Student: The target is TsaE from Thiomicrorhabdus, the ATPase subunit of the tRNA threonylcarbamoyltransferase complex: MFQLCTEIELLDESESIDFAGFIAGLVDEMNGFEKGMIFYLYGDLGAGKSFFSRAFVQYYIPGQKVKSPTYTIVESYNFSTNTIHHLDLYRLCDPEELEYLAVRDLLKENFVALIEWPQKGAPILPPADVEFEFVYAPQGRIVKIKSISEKGKSLVEKIMLKTQ

The starting design is a 91-residue minibinder: MDERIKKAFFEVLDALVKSLSKDLDADEELVRKILLEFFAENYDELLEKLEEYIEEFEDEEDIDYIDFFAEFYFEHSDEVIRRVREEKERQ

A model of the two together, with the target as the first chain:
């Protein structure tokens, strides 16, 4: 499969919030929740992964308190017929713990999954549709976006059309 | 500051030093100095927000101090990045 890649500069917190809403809006346009969509979130501590996750959830559920589920591994947020699953694998010791948590049963329909530190869950995690990588830059941050699946390619194409 | 909080702070500090030094092509010693100055300058806000963050948890064992420090940094990161860039250019 041919992967699409793009980058977006995020100069401050306001632009990071706008970016989360921009992605959420595109997910809505393509009915991305229906069959599920999996986002892998890469980046160092403090690079913006948890900020993106919080802003994405709050786009759908304004005022929802969101904190990284580092110790609980999974926190789920329900709205309408959809669910956002927020996973943080930073402290995952053994990928087999994901089998015990029945993560695959969570990721069937009407969801978006936001997975921080996804490399910790290999090879048990289902593959991503899109990968986001948050990195520092001289004037702020850059989010690098890469499609993995055909559904992910559709999202990245929409991103590129609206930002280029 | 209890031992878990201190350990989390230094874990985040070390991670930030490595990532900022790499991504901004700056000396780790310079980045560490700037980060320490940043946390010291914002210590009162840090304590206030830490107390608020702790209150959001029902169980003390679930408090994620690493997440707290990383998010606190992120919310001020534009200033830190600017200082690193400016000091790097002076060198």

Where do they meet?

Tutor: The binder's first and third helices lie against target loops spanning Asp44 to Gly48 and Ala137 to Gly140, along with strand residues Tyr136 and Arg141 and helical Phe51 and Arg54. A binder loop reaches target Lys67, Thr70 and Tyr71. All structures and binding outcomes here come from computation, not measurement.

Student: With the starting design as the baseline, what does I81H/R85L do?

Tutor: It scores about the same, so the baseline stays. Binder Ile81 rests on target Pro138 and Gly140, whereas histidine meets Tyr136 and hydrogen-bonds to the Ala137 backbone. Binder Leu85 settles on target Pro138, which arginine only grazes. Binder Asp78 loses its salt bridge to target Arg141, so gains and losses may cancel.

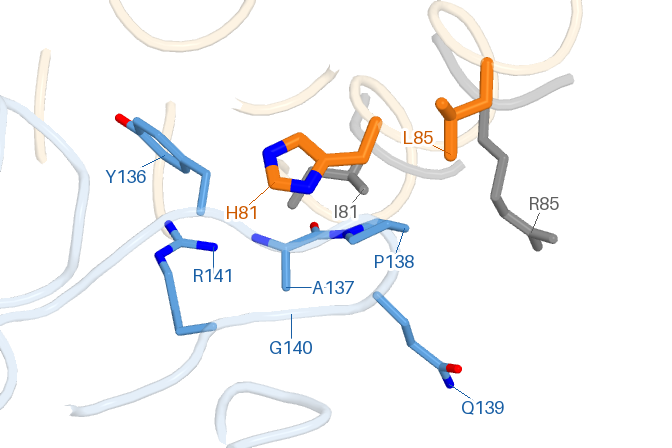
I81H/R85L beside target Tyr136 to Arg141, with old side chains gray, new ones orange and target residues blue. Each close-up shows one of several predicted models, with close polar atoms joined by dashes; the text follows the consensus of the predictions, so the two can differ.

Student: What about L24M/I66N?

Tutor: It is predicted to bind worse. In the baseline, binder Leu24 covers target Ala137 and Pro138, and binder Ile66 sits against target Leu45 and Tyr90. The variant cannot be placed reliably, but polar asparagine plausibly suits that greasy patch poorly.

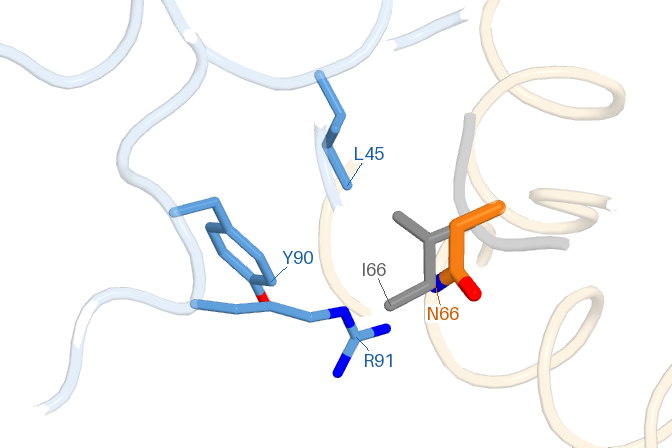
I66N near target Leu45, Tyr90 and Arg91.

Student: And S19W/S77F?

Tutor: Computed binding goes down. Binder Ser19 normally touches target Asp44, and binder Ser77 hydrogen-bonds to target Arg141. Phenylalanine's side chain cannot make that bond, and either ring might crowd the interface, though the new arrangement is too uncertain to tell.

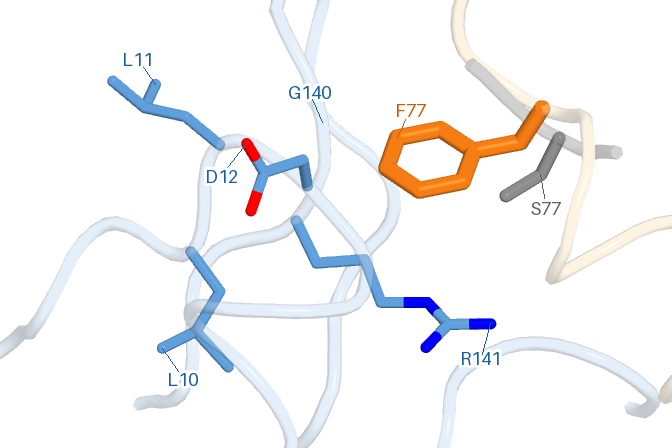
S77F near target Asp12, Gly140 and Arg141.

Student: How does L20F/I63L fare?

Tutor: Predicted affinity is essentially unchanged, and neither replacement is kept. Binder Phe20 leans on target Tyr136 as leucine does, while binder residue 63 only brushes target Tyr71 either way. Both swaps preserve hydrophobic character.

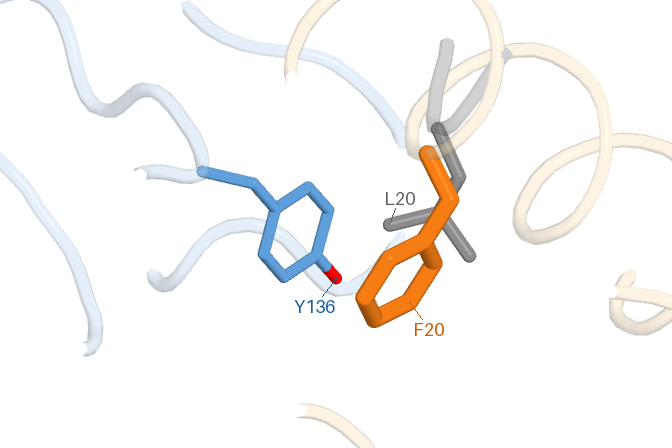
L20F beside target Tyr136.

Student: What happens with D23E/I81L?

Tutor: It scores level with the baseline, which stands. Binder Glu23 still touches target Tyr136 and avoids aspartate's closeness to negatively charged target Asp44, but gives up a hydrogen bond to the Tyr136 backbone. Binder Leu81 keeps target Gly140 and trades Pro138 for Tyr136. These look like even exchanges.

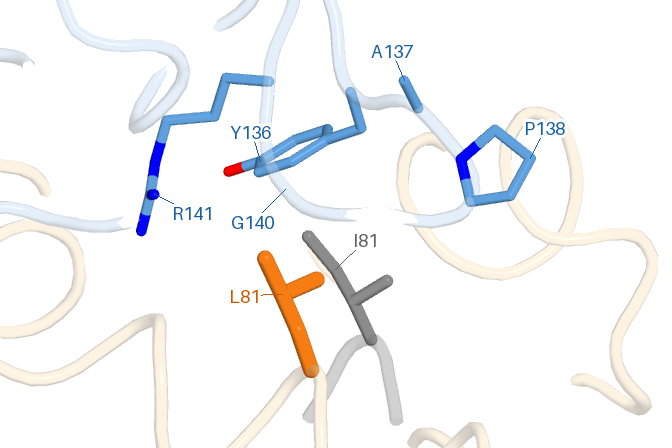
I81L near target Tyr136, Pro138 and Gly140.

Student: And I66V/D78N?

Tutor: This design is predicted to bind better and becomes the baseline. The smaller binder Val66 keeps target Leu45 but leaves Tyr90. Binder Asn78 gives up contact with target Asp12 and the Arg141 salt bridge, and hydrogen-bonds to the target's Leu11 backbone instead. Removing a negative charge beside Asp12 may help, although either replacement could be responsible.

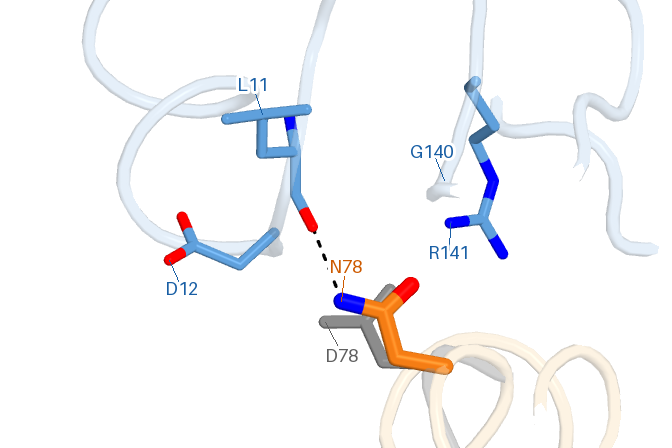
D78N among target Leu11, Asp12 and Arg141.

Student: What does S19H/E75N do on top of that?

Tutor: Predicted affinity is lower. Binder His19 adds a hydrogen bond to target Asp44, and binder Asn75 meets target Glu13 more fully than glutamate does. However, binder Glu11 loses its hydrogen bond to target Tyr90, and binder Tyr73 leaves target Gly46. Local gains may come at the expense of fit elsewhere.

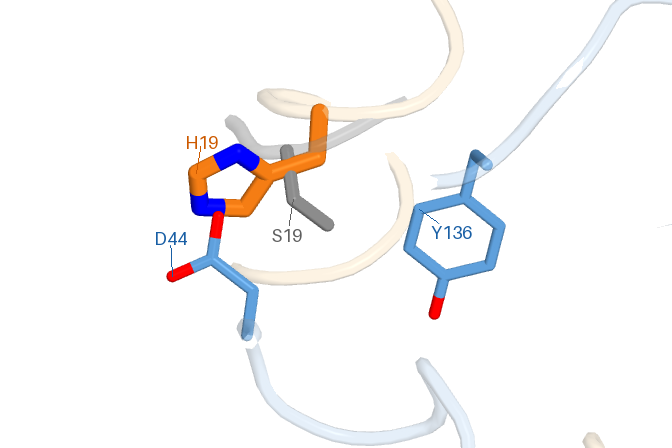
S19H beside target Asp44 and Tyr136.

Student: How about L24N/D62N?

Tutor: Computed binding holds about steady, so the baseline remains. Binder Asn24 loses leucine's contacts with target Ala137 and Pro138, while binder residue 62 stays peripheral. New contacts, including a hydrogen bond from binder Asn78 to the target's Gly140 backbone, may compensate.

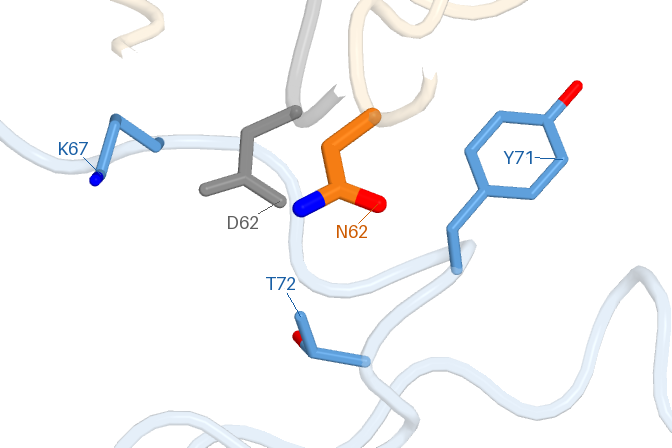
D62N near target Lys67, Tyr71 and Thr72.

Student: And D23Q/F74I?

Tutor: It scores far below the baseline, with no dependable bound structure. Binder Phe74 ordinarily lies across target Gly46, Ala47, Gly48, Phe51 and Arg141, and a smaller, branched isoleucine probably cannot cover that surface. The replacement of binder Asp23, which touches target Tyr136, may also contribute.

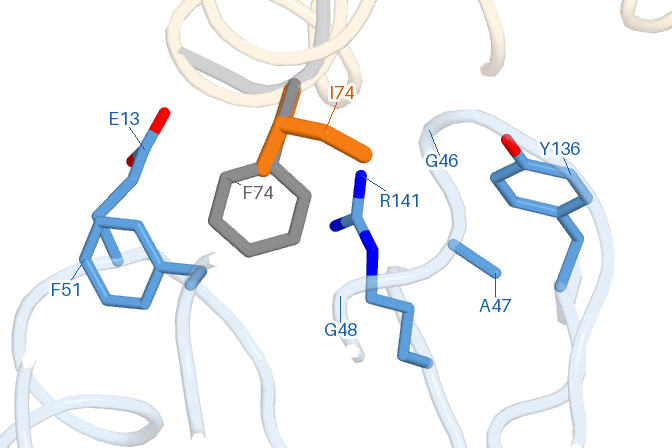
F74I laid onto the earlier design's pose, near target Gly46 to Gly48, Phe51 and Arg141.

Student: What comes of D62N/A70Y?

Tutor: It is a much poorer predicted binder, and its placement is uncertain. Binder Ala70 just brushes target Gly46, so there may be no room for a tyrosine ring against that loop. Since D62N is tolerated alongside L24N, suspicion falls mainly on A70Y.

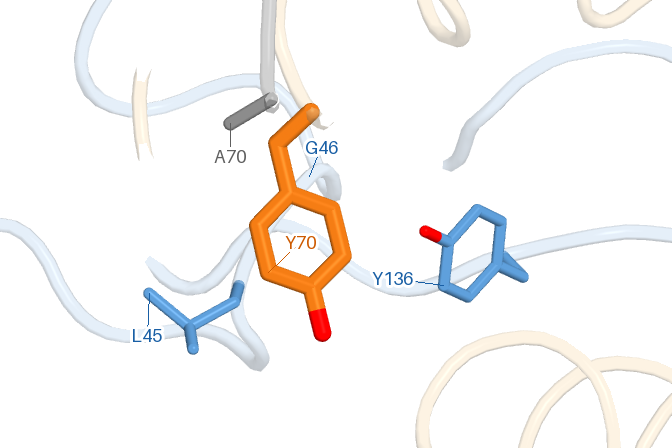
A70Y near target Leu45, Gly46 and Tyr136.

Student: What about D64N/E71A?

Tutor: Computed binding goes down sharply, leaving no trustworthy model of the complex. In the baseline, binder Asp64 hydrogen-bonds to target Thr70, while binder Glu71 forms a salt bridge with target Arg54 and a hydrogen bond to the Phe51 backbone. Alanine can do neither of glutamate's jobs, a likely cost, though both acids disappear together.

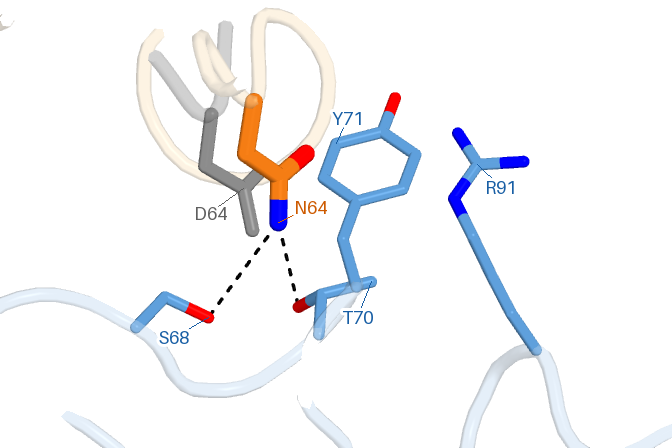
D64N near target Thr70, Tyr71 and Arg91.

Student: And L16F/N78M?

Tutor: It is predicted to bind about equally well and is not kept. Binder Phe16, like leucine, only skims target Leu45 and Tyr136. Binder Met78 exchanges the hydrogen bond to target Leu11 for contact with Gln139 and Gly140, suggesting that this bond is replaceable.

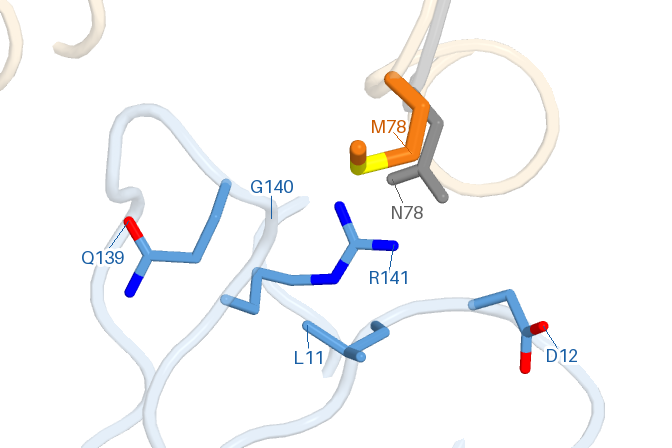
N78M near target Leu11, Gln139 and Gly140.

Student: How does A15S/R85M do?

Tutor: It scores far above the baseline and takes its place. Binder Ser15 touches target Leu45 as alanine does. Binder Met85 rests on target Pro138, which arginine hardly reaches, and a flexible nonpolar chain should suit proline's ring. Binder Asp23 and Leu24 also gain target Val135 and Tyr136, respectively. Yet Leu85 reaches Pro138 in I81H/R85L without benefit, so that contact alone does not explain so large a gain.

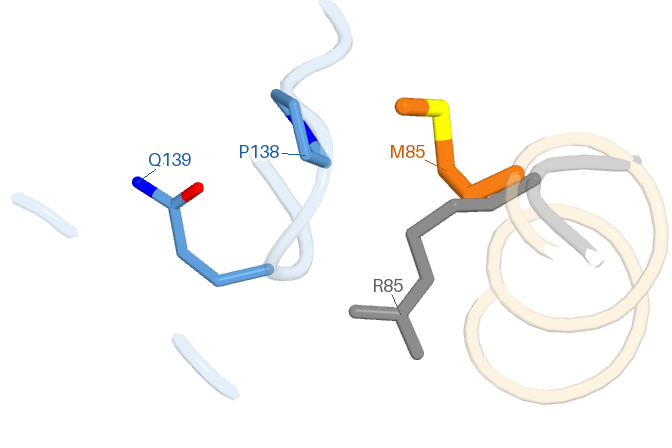
R85M beside target Pro138 and Gln139.

Student: What does V66I/M85R do?

Tutor: Predicted affinity is much lower. Both positions return to their starting residues. Binder Ile66 touches target Leu45 and Tyr90, as valine does in this baseline, while binder Arg85 largely lets go of target Pro138. That points toward methionine mattering, without ruling out a preference for valine.

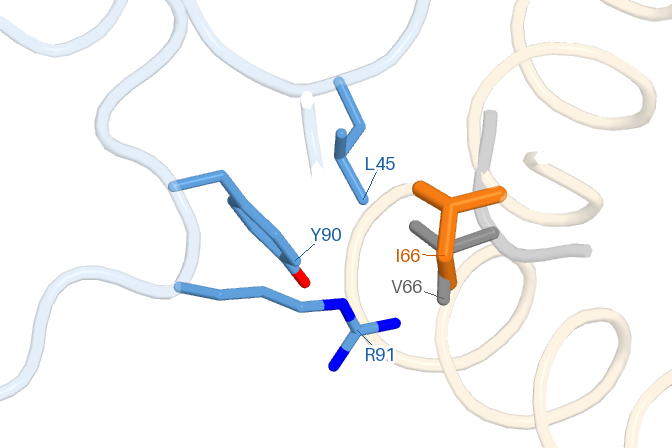
V66I near target Leu45, Tyr90 and Arg91.

Student: And E11A/L20W?

Tutor: It is predicted to bind far worse. Binder Ala11 loses glutamate's hydrogen bond and packing with target Tyr90. Binder Trp20 stays on target Tyr136, and target Lys67 switches its salt bridge from binder Glu60 to Glu56. The lost hydrogen bond is a plausible cause, as is tryptophan's bulk.

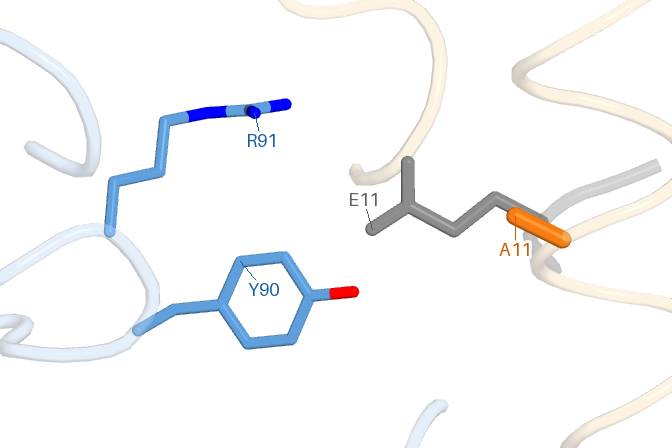
E11A near target Tyr90 and Arg91.

Student: What happens with L16F/A70S?

Tutor: Computed binding goes up, making this the baseline. Binder Phe16 now sits against target Leu45, where leucine makes only glancing contact. Binder Ser70 stays small and, like alanine, lightly touches target Leu45 and Gly46. Binder Tyr73 gains a hydrogen bond to target Tyr136, and binder Tyr53 and Glu56 engage target Lys67. Because L16F brings no gain alongside N78M, any benefit from it may depend on context.

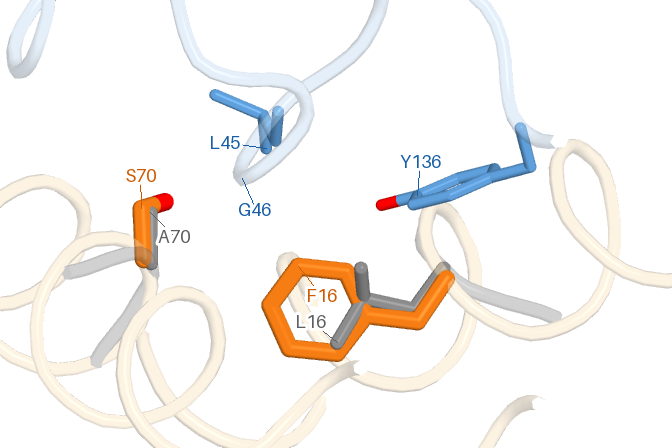
L16F/A70S near target Leu45, Gly46 and Tyr136.

Student: How about E11D/S19Y?

Tutor: This design scores far below the baseline. Binder Asp11 keeps the charge but loses the hydrogen bond to target Tyr90, presumably because it is shorter. Binder Tyr19 retains target Asp44 but not Tyr136, which also loses packing from binder Leu24 and Ile81 and its hydrogen bond with binder Tyr73. The larger ring may push the surfaces apart.

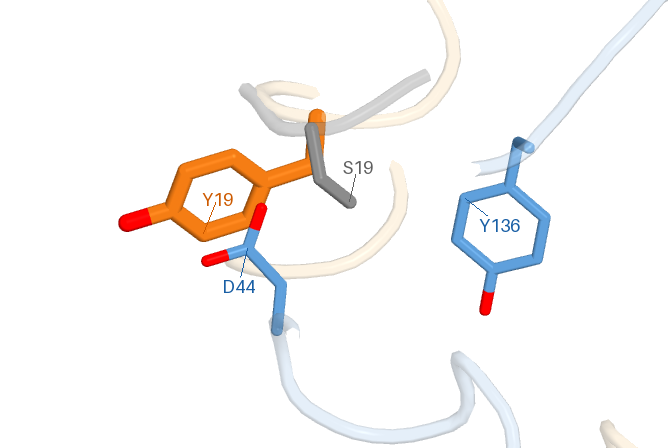
S19Y beside target Asp44 and Tyr136.

Student: Which design is best overall?

Tutor: The one carrying A15S/L16F/I66V/A70S/D78N/R85M, which is predicted to bind far better than the start and has a confidently modelled interface: MDERIKKAFFEVLDSFVKSLSKDLDADEELVRKILLEFFAENYDELLEKLEEYIEEFEDEEDIDYVDFFSEFYFEHSNEVIRRVMEEKERQ

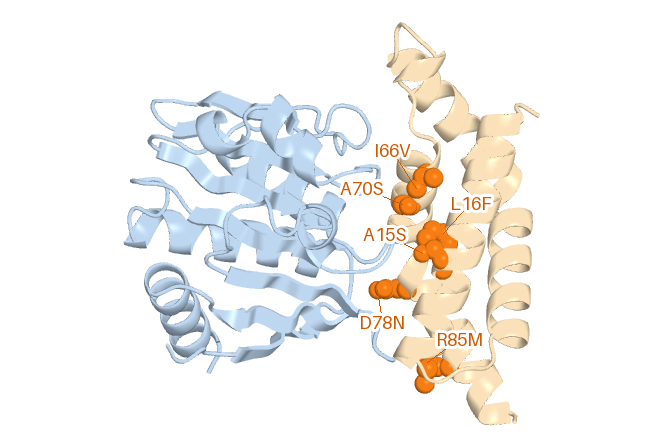
The final complex, with the target pale blue, the binder pale orange and side chains that differ from the start as orange spheres.

Student: So what does this target want from a binder?

Tutor: The predictions favor a nonpolar center, with binder Phe74 over target Ala47, Gly48 and Phe51, binder Phe16 and Val66 on target Leu45, and binder Leu20 and Tyr73 on target Tyr136. Binder Ile81 and Met85 extend that cover to target Pro138.

Around it, they favor polar side chains that reach their partners: binder Glu11 to target Tyr90, binder Asp64 to target Thr70, binder Glu71 to target Arg54, and binder Ser77 to target Arg141. The best design also has a neutral residue at binder position 78 and small ones at 15, 19 and 70.

Because the replacements come in pairs, individual preferences remain inferences. Still, the predictions argue against rings at binder positions 19, 70 and 77, a polar residue at 66, shortening Glu11, removing the acids at 64 and 71, and giving up the ring of Phe74.